Designing a nanobody against an Acidovorax DUF3060 protein

The target is a DUF3060 domain-containing protein from Acidovorax, possibly just one domain of it. The site spans several strands and their adjoining loops. The binder is a 112-residue nanobody, numbered sequentially rather than by an antibody scheme. All structures and binding effects here come from computer prediction, not from experiments.

Target sequence: MFISLLSACGGSSDEGHVVTVDGISMDKTINKTGRYDLEVTGARNDVTVSAGNTVGRIIVAGVNNRIFVLETATVERIELDGSGNTVYVPKGHKPPVTRHGNNNDVIER

Starting nanobody: EVQLVESGGGLVQAGGSLRLSCVASGIAVRLSILAWYRQPPGNERDWVATIRRGLIFYADSVKGRFTVSRDNAKNTLYLQMNSLEPEDTATYYCWDVRRKIWGQGTLVTVSS

Predicted structure:
Amino acid sequence: MFISLLSACGGSSDEGHVVTVDGISMDKTINKTGRYDLEVTGARNDVTVSAGNTVGRIIVAGVNNRIFVLETATVERIELDGSGNTVYVPKGHKPPVTRHGNNNDVIER
Amino acid sequence: EVQLVESGGGLVQAGGSLRLSCVASGIAVRLSILAWYRQPPGNERDWVATIRRGLIFYADSVKGRFTVSRDNAKNTLYLQMNSLEPEDTATYYCWDVRRKIWGQGTLVTVSS
């Protein structure tokens, strides 16, 4: 299991702008101050964006990934690519969404 | 300035094999999130496979029959298609996930 080599350096605002989750069956919670983008690539990953976080672009590329955006967190844009990927967003939060592939969804809850 | 150019499509008998190429310019394939998609006649584009670094993920319908690879020196992504079935008939596209850029596509026709 590995978190990206590009910009992520565990625990710092470190590369600050992009958080990556690349893997298979990972369960990751992200909690950062400041605005960041999120890239999730892989299969069956569960990724949680902590309450109050500010996310720019979410890119999900792969198979059956689930992203949980918790209450009061915000996302500016969601891009889904692949198959069976789901992003859950807080009720009433309706960022723009683009989808390519099959069975990719954004669900309010 | 970023371009993806597919080639290698053609007519092939069921059970046969074909290798598609996607030559990239303006990006480095080794640093990119790249995908293969296909559009069967009269249908939407369906996801086939995605590669990022050492991770490759396939649609269930092609798993075990299709293999993605790349040649970093030639900046080229490949799709090796084996055990082809008539249902694999489609125009195949290379896709840059971050940049939202399609290639022009290459047609694969699998005859029974």
């Amino acid at each position: 299991m590995f978190i990206s080599l590009l910009s992520a350096c565990g625990g710092s605002s470190d590369e600050g702008h992009v958080v990556t989750v690349d893997g298979i069956s990972m369960d990751k919670t992200i909690n950062k101050t400041g605005r960041y983008d999120l890239e999730v690539t892989g299969a069956r990953n569960d990724v949680t964006v902590s309450a109050g976080n500010t996310v720019g672009r979410i890119i999900v590329a792969g198979v059956n990934n689930r992203i949980f955006v918790l209450e009061t967190a915000t996302v500016e844009r969601i891009e889904l690519d692949g198959s069976g990927n789901t992003v859950y967003v807080p009720k009433g939060h309706k960022p723009p969404v683009t989808r390519h592939g099959n069975n990719n969804d954004v669900i309010e809850r | 300035e970023v371009q993806l150019v597919e080639s290698g499509g053609g007519l092939v008998q069921a059970g046969g094999s074909l290798r598609l190429s996607c030559v990239a310019s303006g990006i480095a394939v080794r640093l990119s999130i790249l995908a293969w998609y296909r559009q069967p006649p009269g249908n939407e584009r369906d996801w086939v496979a995605t590669i990022r670094r050492g991770l490759i993920f396939y649609a269930d319908s092609v798993k075990g029959r299709f293999t993605v690879s790349r040649d970093n020196a030639k900046n080229t992504l490949y799709l090796q298609m084996n055990s082809l079935e008539p249902e694999d008939t489609a125009t195949y596209y290379c896709w840059d996930v971050r940049r939202k850029i399609w290639g022009q596509g290459t047609l694969v026709t699998v005859s029974s």

At the start, the binder's CDR2 loop lies by target Asp22, Ile24 and Thr41, and its CDR3 loop by target Glu39, Arg57, Glu79 and Asp81. In its framework, Tyr37 hydrogen-bonds to target Asp81 and the backbone of target His100, while Trp47 rests on target Val63, Gly82 and Ser83. Each round alters the current lead, the best design so far.

1. What do Arg53Tyr in CDR2 and Lys100His in CDR3 do? They give a far poorer predicted binder, with no reliable placement on the target. In the starting design, Arg53 forms a salt bridge with target Asp22, and Lys100 with target Glu79. Both replacements are largely uncharged, so losing these attractions may be the cause.

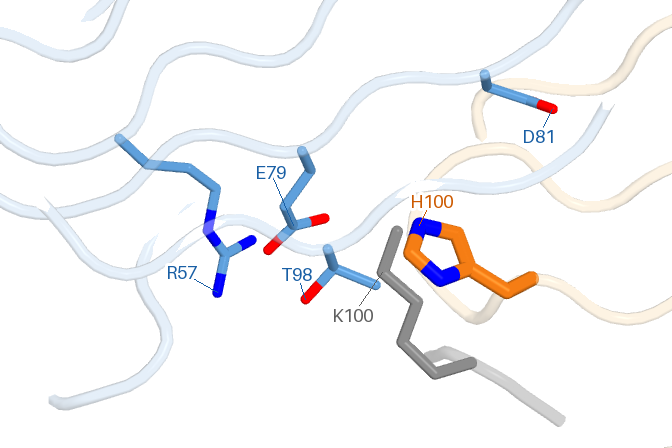
Lys100His near target Arg57 and Glu79, with the old side chain gray, the new one orange and target residues blue. The close-ups each come from a single predicted structure, whose polar contacts are dashed; the text follows the consensus of the predictions, so the two can differ.

2. How about Arg53Lys and Gly54Arg in CDR2, with Lys100Glu? This variant comes out ahead in the prediction and becomes the current lead. Lys53 preserves the salt bridge to target Asp22, and position 54 makes no lasting contact before or after. Glu100 turns repulsion from target Arg57 into attraction and also pairs with target Arg77, although it now faces a like charge in target Glu79. That trade may help, but the changes are not tested separately.

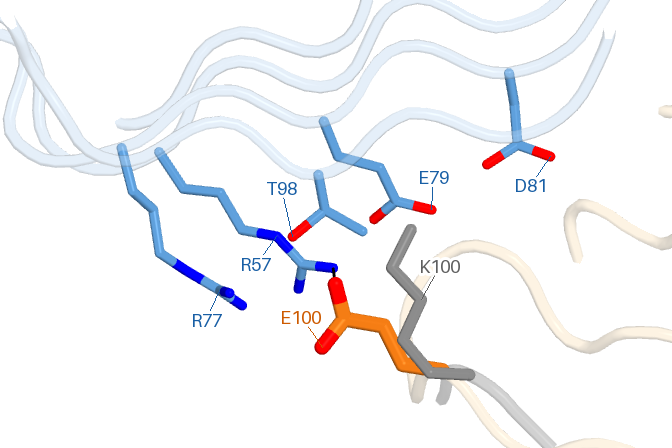
Lys100Glu with target Arg57, Arg77 and Glu79.

3. What follows from Arg52His, Ile56Leu and Phe57Asp, all in CDR2? The modelled interface deteriorates sharply, and no dependable pose emerges. Binder Arg52 pairs with target Asp22 and Glu39 in the lead, while Ile56 has no stable contact. Phe57 covers target Ile24, Gly42, Ala43 and Val63, a nonpolar patch where a charged aspartate would probably be costly to bury.

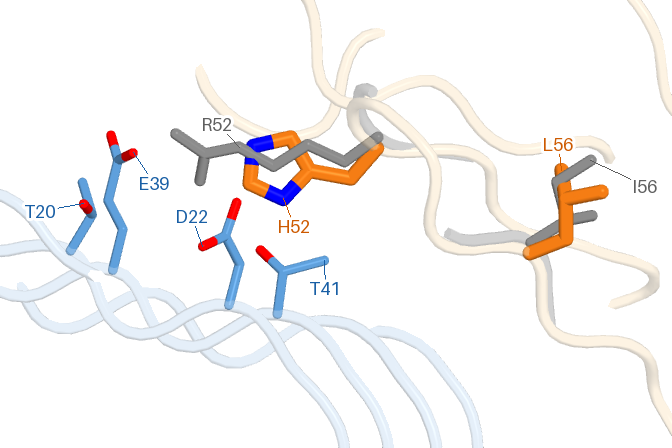
Arg52His and Ile56Leu, overlaid on the earlier pose, with target Asp22, Glu39 and Thr41.

4. What happens with Arg52Tyr, Phe57Tyr and, in CDR3, Arg98Tyr? Binding becomes much less likely, by the model, which cannot settle on a pose. Tyrosine cannot reproduce the salt bridges that binder Arg52 and Arg98 make to target Glu39. At binder position 57, it also brings a hydroxyl toward the nonpolar patch. Any of these could contribute.

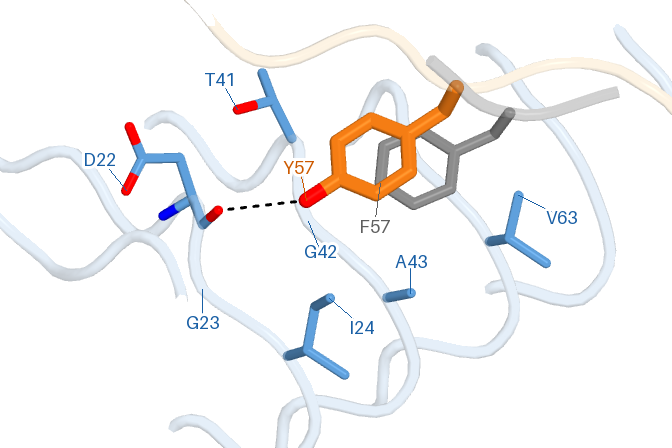
Phe57Tyr with target Ile24, Gly42, Ala43 and Val63.

5. Where does Leu31Thr in CDR1, together with Arg52His, leave the design? It is a better predicted binder, and both changes carry forward. Neither residue at position 31 holds a contact. His52 gives up the arginine's salt bridges but still packs against and hydrogen-bonds to target Thr41, which binder Ile33 now touches too. Those bridges appear dispensable, and His52 alone seems unlikely to explain round 3.

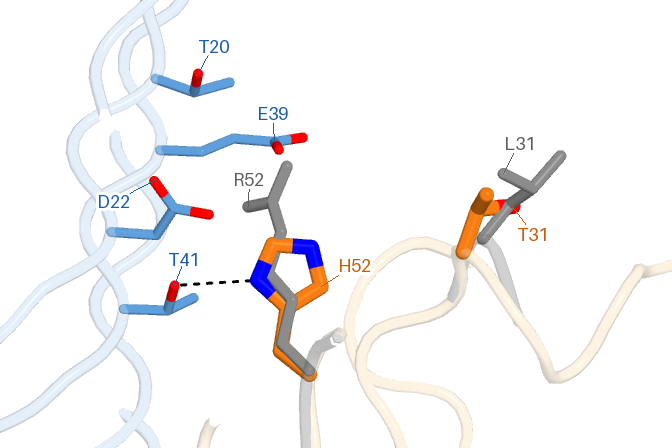
Arg52His and Leu31Thr, with target Asp22, Glu39 and Thr41.

6. What comes of Arg54Ile, with Val97Ile and Arg98Trp in CDR3? The variant falls far behind in the prediction. Position 54 stays out of contact, and Ile97 still rests on target Asp81 but loses a backbone hydrogen bond to target Arg57. Trp98 spreads over target Val18, Asp37, Glu39, Arg57 and Ile59, yet forfeits the salt bridge to Glu39. Binder Lys53 also loses its bridge to target Asp22. Broader packing apparently does not make up for the missing charge pairs.

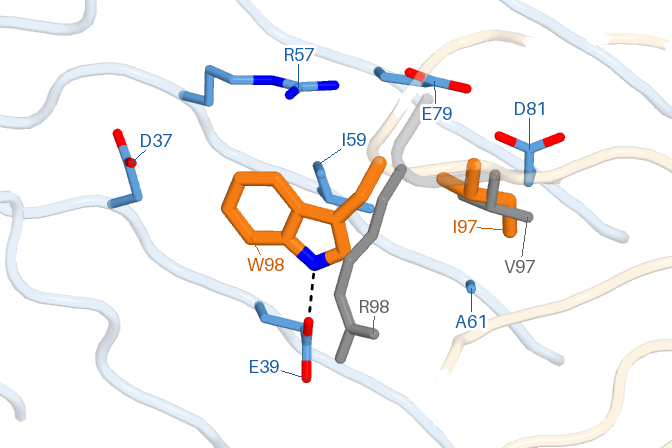
Arg98Trp and Val97Ile, with target Glu39, Arg57, Ile59 and Asp81.

7. How does the design fare with Ile33Phe in CDR1, Arg98Tyr and Glu100His? It is a much poorer predicted binder, lacking a trustworthy pose. A phenyl ring may crowd target Thr41, where binder Ile33 fits. The other changes remove the charges that pair binder Arg98 with target Glu39, and binder Glu100 with target Arg57 and Arg77.

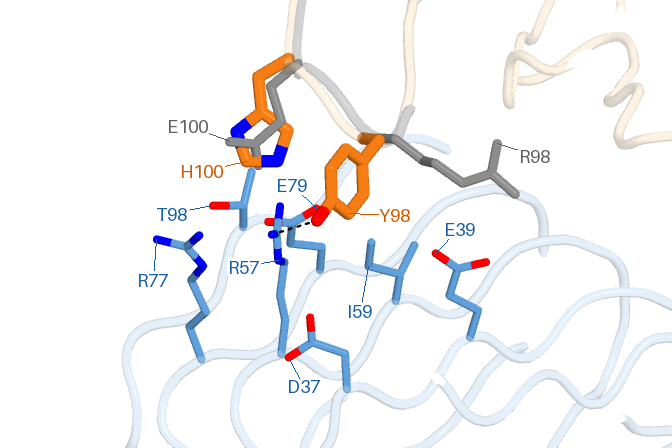
Arg98Tyr and Glu100His, with target Glu39, Arg57 and Arg77.

8. What about Ile33Gln, Leu55Glu in CDR2 and Trp95Arg in CDR3? The modelled interface deteriorates badly, leaving the placement uncertain. Gln33 puts a polar group where isoleucine packs on target Thr41, and Glu55 could repel target Asp22, which the leucine touches. Binder Trp95 hydrogen-bonds to target Asp81 and lies against target His100, a combination that a flexible arginine may struggle to match.

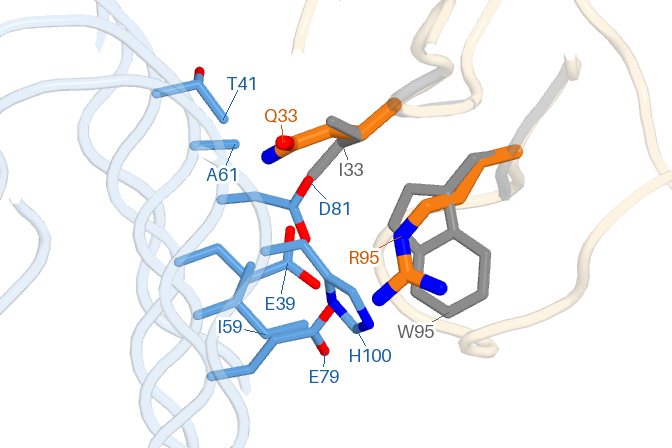
Ile33Gln and Trp95Arg, overlaid on the earlier pose, with target Thr41, Asp81 and His100.

9. What is the effect of Ile56Leu, Phe57Asn and Glu100Leu? The design is less likely to bind, by the model. Position 56 remains clear of the target. Asn57 gains a hydrogen bond to the backbone of target Thr41 and still touches Val63, but no longer covers Gly42 and Ala43. Leu100 packs on target Glu79 without the glutamate's salt bridges. The new hydrogen bond seems too little compensation.

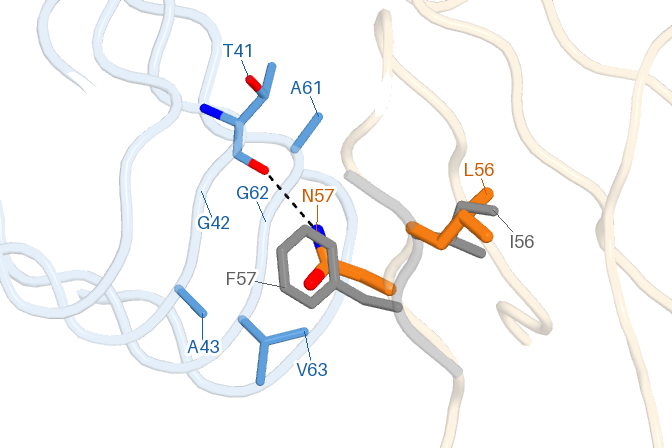
Phe57Asn and Ile56Leu, with target Thr41, Gly42, Ala43 and Val63.

10. How do Ile33Pro, Thr50Tyr in CDR2 and Trp95Phe turn out? They come out well behind in the prediction, without a convincing pose. Proline may distort the binder's backbone beside target Thr41. Thr50 only grazes target Ala61, but there may be no room for tyrosine. Phe95 stays aromatic yet lacks the ring NH that tryptophan offers target Asp81.

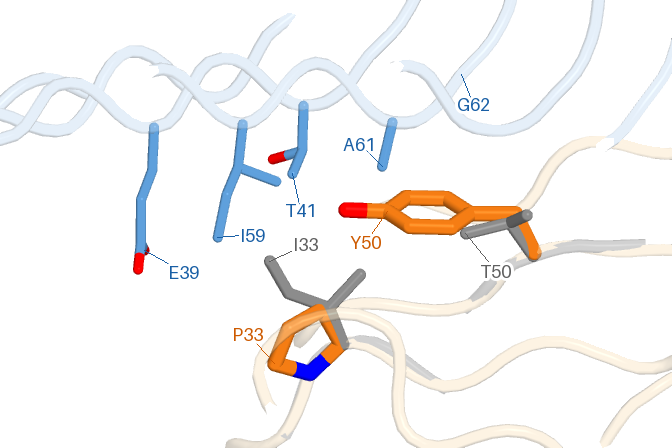
Thr50Tyr and Ile33Pro, overlaid on the earlier pose, with target Thr41 and Ala61.

11. What do His52Tyr, Phe57Tyr and Val97Phe bring? Together they make a far poorer predicted binder that the model cannot place reliably. Each side chain grows at an existing contact: binder 52 against target Thr41, 57 against target Gly42, Ala43 and Val63, and 97 against target Asp81. Crowding is a plausible explanation.

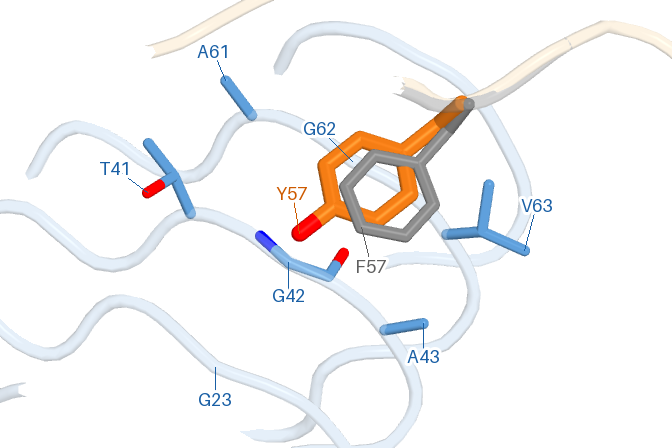
Phe57Tyr, overlaid on the earlier pose, with target Gly42, Ala43 and Val63.

12. And Arg54Glu, Phe57Leu and Glu100Gly? The prediction is about level, so the current lead stays. Position 54 still has no steady partner. Leu57 keeps target Gly42 and Val63 and trades Ala43 for Gly62, suggesting that the patch needs no aromatic ring. Gly100 loses the glutamate's contacts, salt bridges included, so these are either modest in value or offset by new packing, such as binder Leu55 on target Ile24.

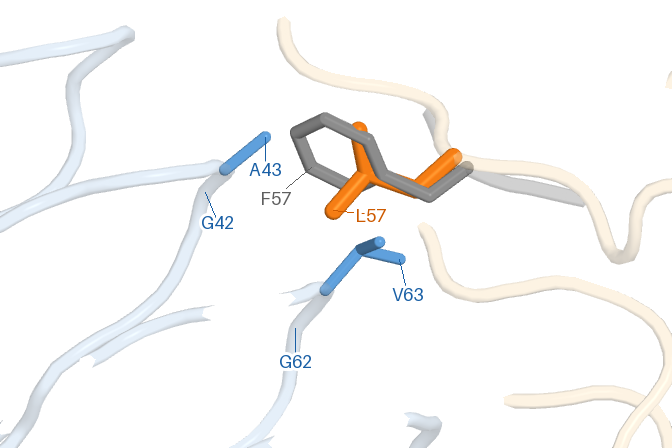
Phe57Leu with target Gly42, Ala43, Gly62 and Val63.

13. What results from His52Gly, Phe57Leu and Glu100Lys? The design is about as likely to bind, by the model, and is not kept. Its pose shifts: Gly52 loses the hold on target Thr41, while Leu57 meets target Ile3, Gly62 and Val63. Lys100 pairs with target Glu79 and Asp81 instead of Arg57 and Arg77, and binder Arg54 takes over from Lys53 at target Asp22. New charge pairs may balance the losses.

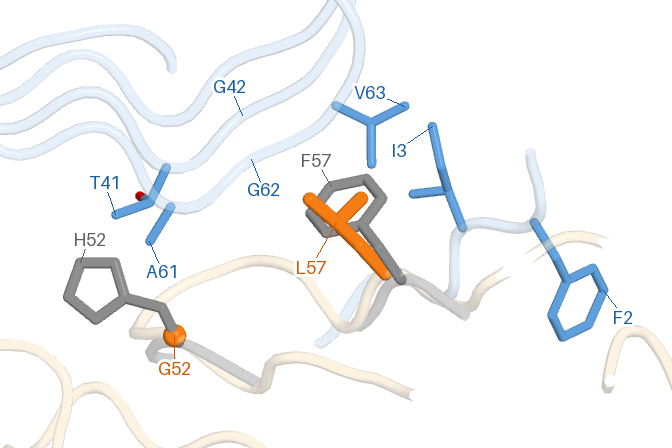
Phe57Leu and His52Gly, with target Ile3, Thr41, Gly62 and Val63.

14. What happens with Ser32Ala in CDR1, Phe57Val and Arg99Asn in CDR3? The modelled interface improves, making this the current lead. Positions 32 and 99 have no lasting contacts in either form. Val57 packs on target Gly42, Gly62 and Val63. Binder Leu55 now reaches target Gly23 and Ile24, and Val97 reaches target Ala61. The compact valine may allow a closer fit, but similar contacts bring no gain in round 12, so they do not fully explain the result.

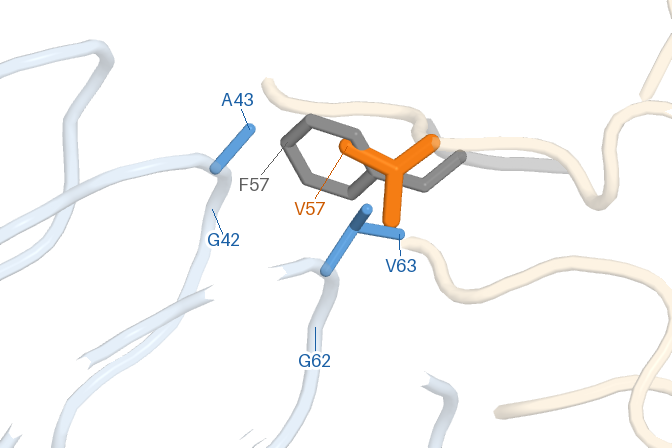
Phe57Val with target Gly42, Ala43, Gly62 and Val63.

15. Where do Ile33Tyr, Leu55Met and Arg98Ile take the design? It drops far behind in the prediction and has no secure pose. Tyr33 adds bulk beside target Thr41, and Met55 reshapes the side chain lying on target Asp22, Gly23 and Ile24. Ile98 cannot pair with target Glu39, a loss shared by the earlier replacements of binder Arg98.

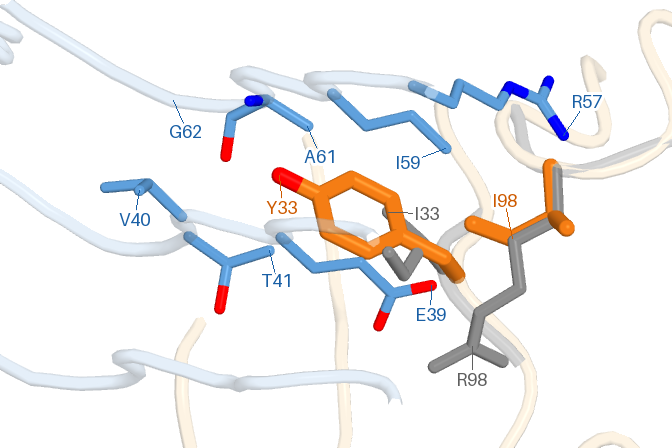
Ile33Tyr and Arg98Ile, overlaid on the earlier pose, with target Glu39, Thr41 and Arg57.

16. What about Thr50Asp, His52Ile and Val57Ala? The variant is far less likely to bind, by the model, and its position is unresolved. Asp50 brings a charge near nonpolar target Ala61, and Ile52 cannot make the histidine's hydrogen bond to target Thr41. Ala57 may be too small to cover target Gly42, Gly62 and Val63.

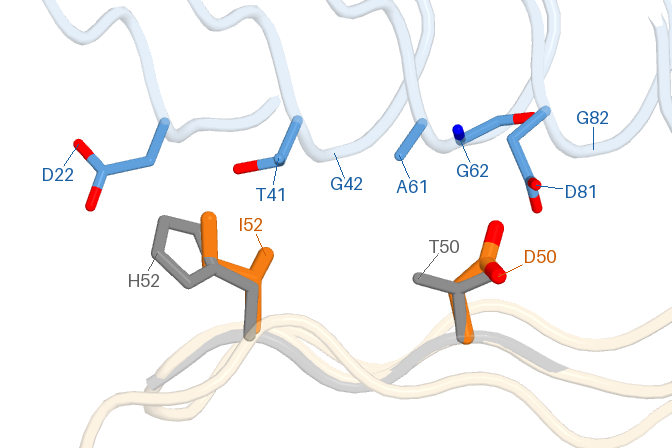
His52Ile and Thr50Asp, overlaid on the earlier pose, with target Thr41 and Ala61.

17. How do Arg98Leu and Glu100Asp fare? The modelled interface deteriorates greatly, with no credible pose. In the current lead, binder Glu100 no longer shows its salt bridges and simply sits near the like charge of target Glu79, and aspartate keeps that charge. Leu98 removes the salt bridge to target Glu39, which seems the likelier cause.

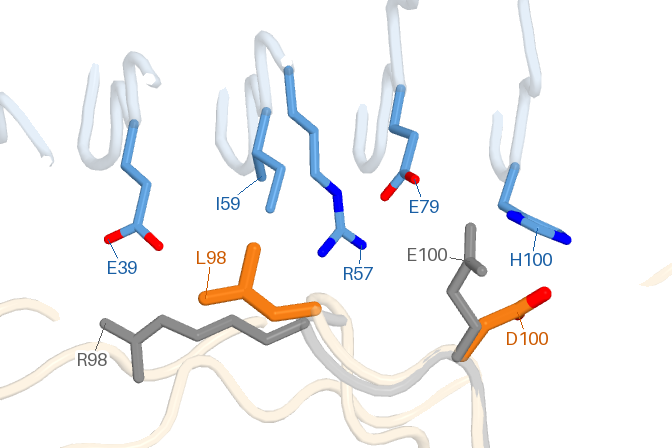
Arg98Leu and Glu100Asp, overlaid on the earlier pose, with target Glu39, Arg57 and Glu79.

18. What do Leu55Lys and Val97Ile do? They yield a poorer predicted binder. Lys55 keeps contact with target Gly23 and Ile24 but loses Asp22, forming no salt bridge despite the opposite charge. Ile97 retains target Asp81 and gains a backbone hydrogen bond to target Arg57, but leaves Ala61. The longer side chains may fit less snugly.

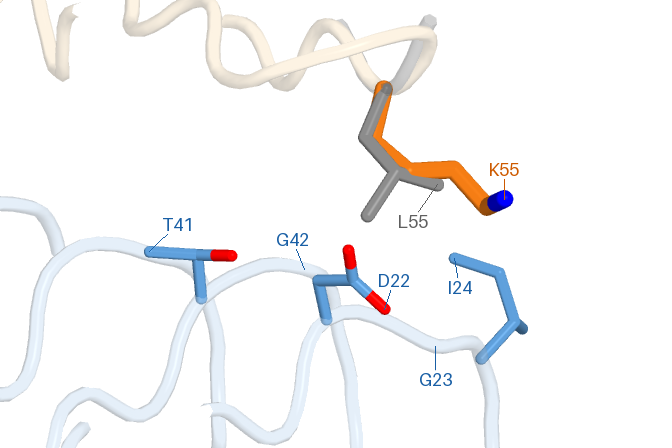
Leu55Lys with target Asp22, Gly23 and Ile24.

The best design overall comes from round 14. It carries Leu31Thr, Ser32Ala, Arg52His, Arg53Lys, Gly54Arg, Phe57Val, Arg99Asn and Lys100Glu, and is a far better predicted binder than the start, with a confidently modelled interface.

Final nanobody: EVQLVESGGGLVQAGGSLRLSCVASGIAVRTAILAWYRQPPGNERDWVATIHKRLIVYADSVKGRFTVSRDNAKNTLYLQMNSLEPEDTATYYCWDVRNEIWGQGTLVTVSS

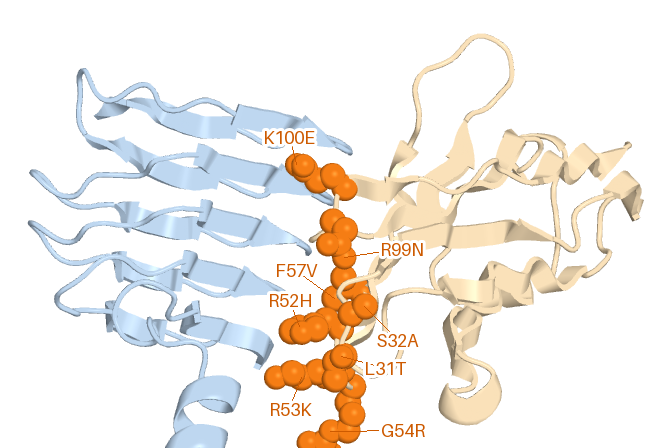
The final complex, with the target pale blue, the binder pale orange and side chains that differ from the start as orange spheres.

What does this target want from a binder? Since changes always come in groups, each preference is an inference. The predictions favor positive charge at binder positions 98 and 53, facing target Glu39 and Asp22. Every variant lacking Arg98 is a far poorer predicted binder. They also favor keeping binder Tyr37 and Trp95 as hydrogen-bond donors to target Asp81 that pack on target His100. Binder Trp47 supplies further packing around target Val63, though it and Tyr37 are never varied.

Elsewhere, the predictions favor moderately sized side chains: Ile33 and hydrogen-bonding His52 at target Thr41, Leu55 along target Asp22 to Ile24, and Val97 at target Ala61 and Asp81. Binder position 57 suits a nonpolar residue over target Gly42, Gly62 and Val63, with valine in the best design and leucine or phenylalanine tolerated. Binder position 100, among mixed charges, shows no firm preference. The predictions argue against new aromatic bulk at binder positions 33, 50, 52 and 97, polar groups or alanine at 57, and trading the charge at 98 for extra packing.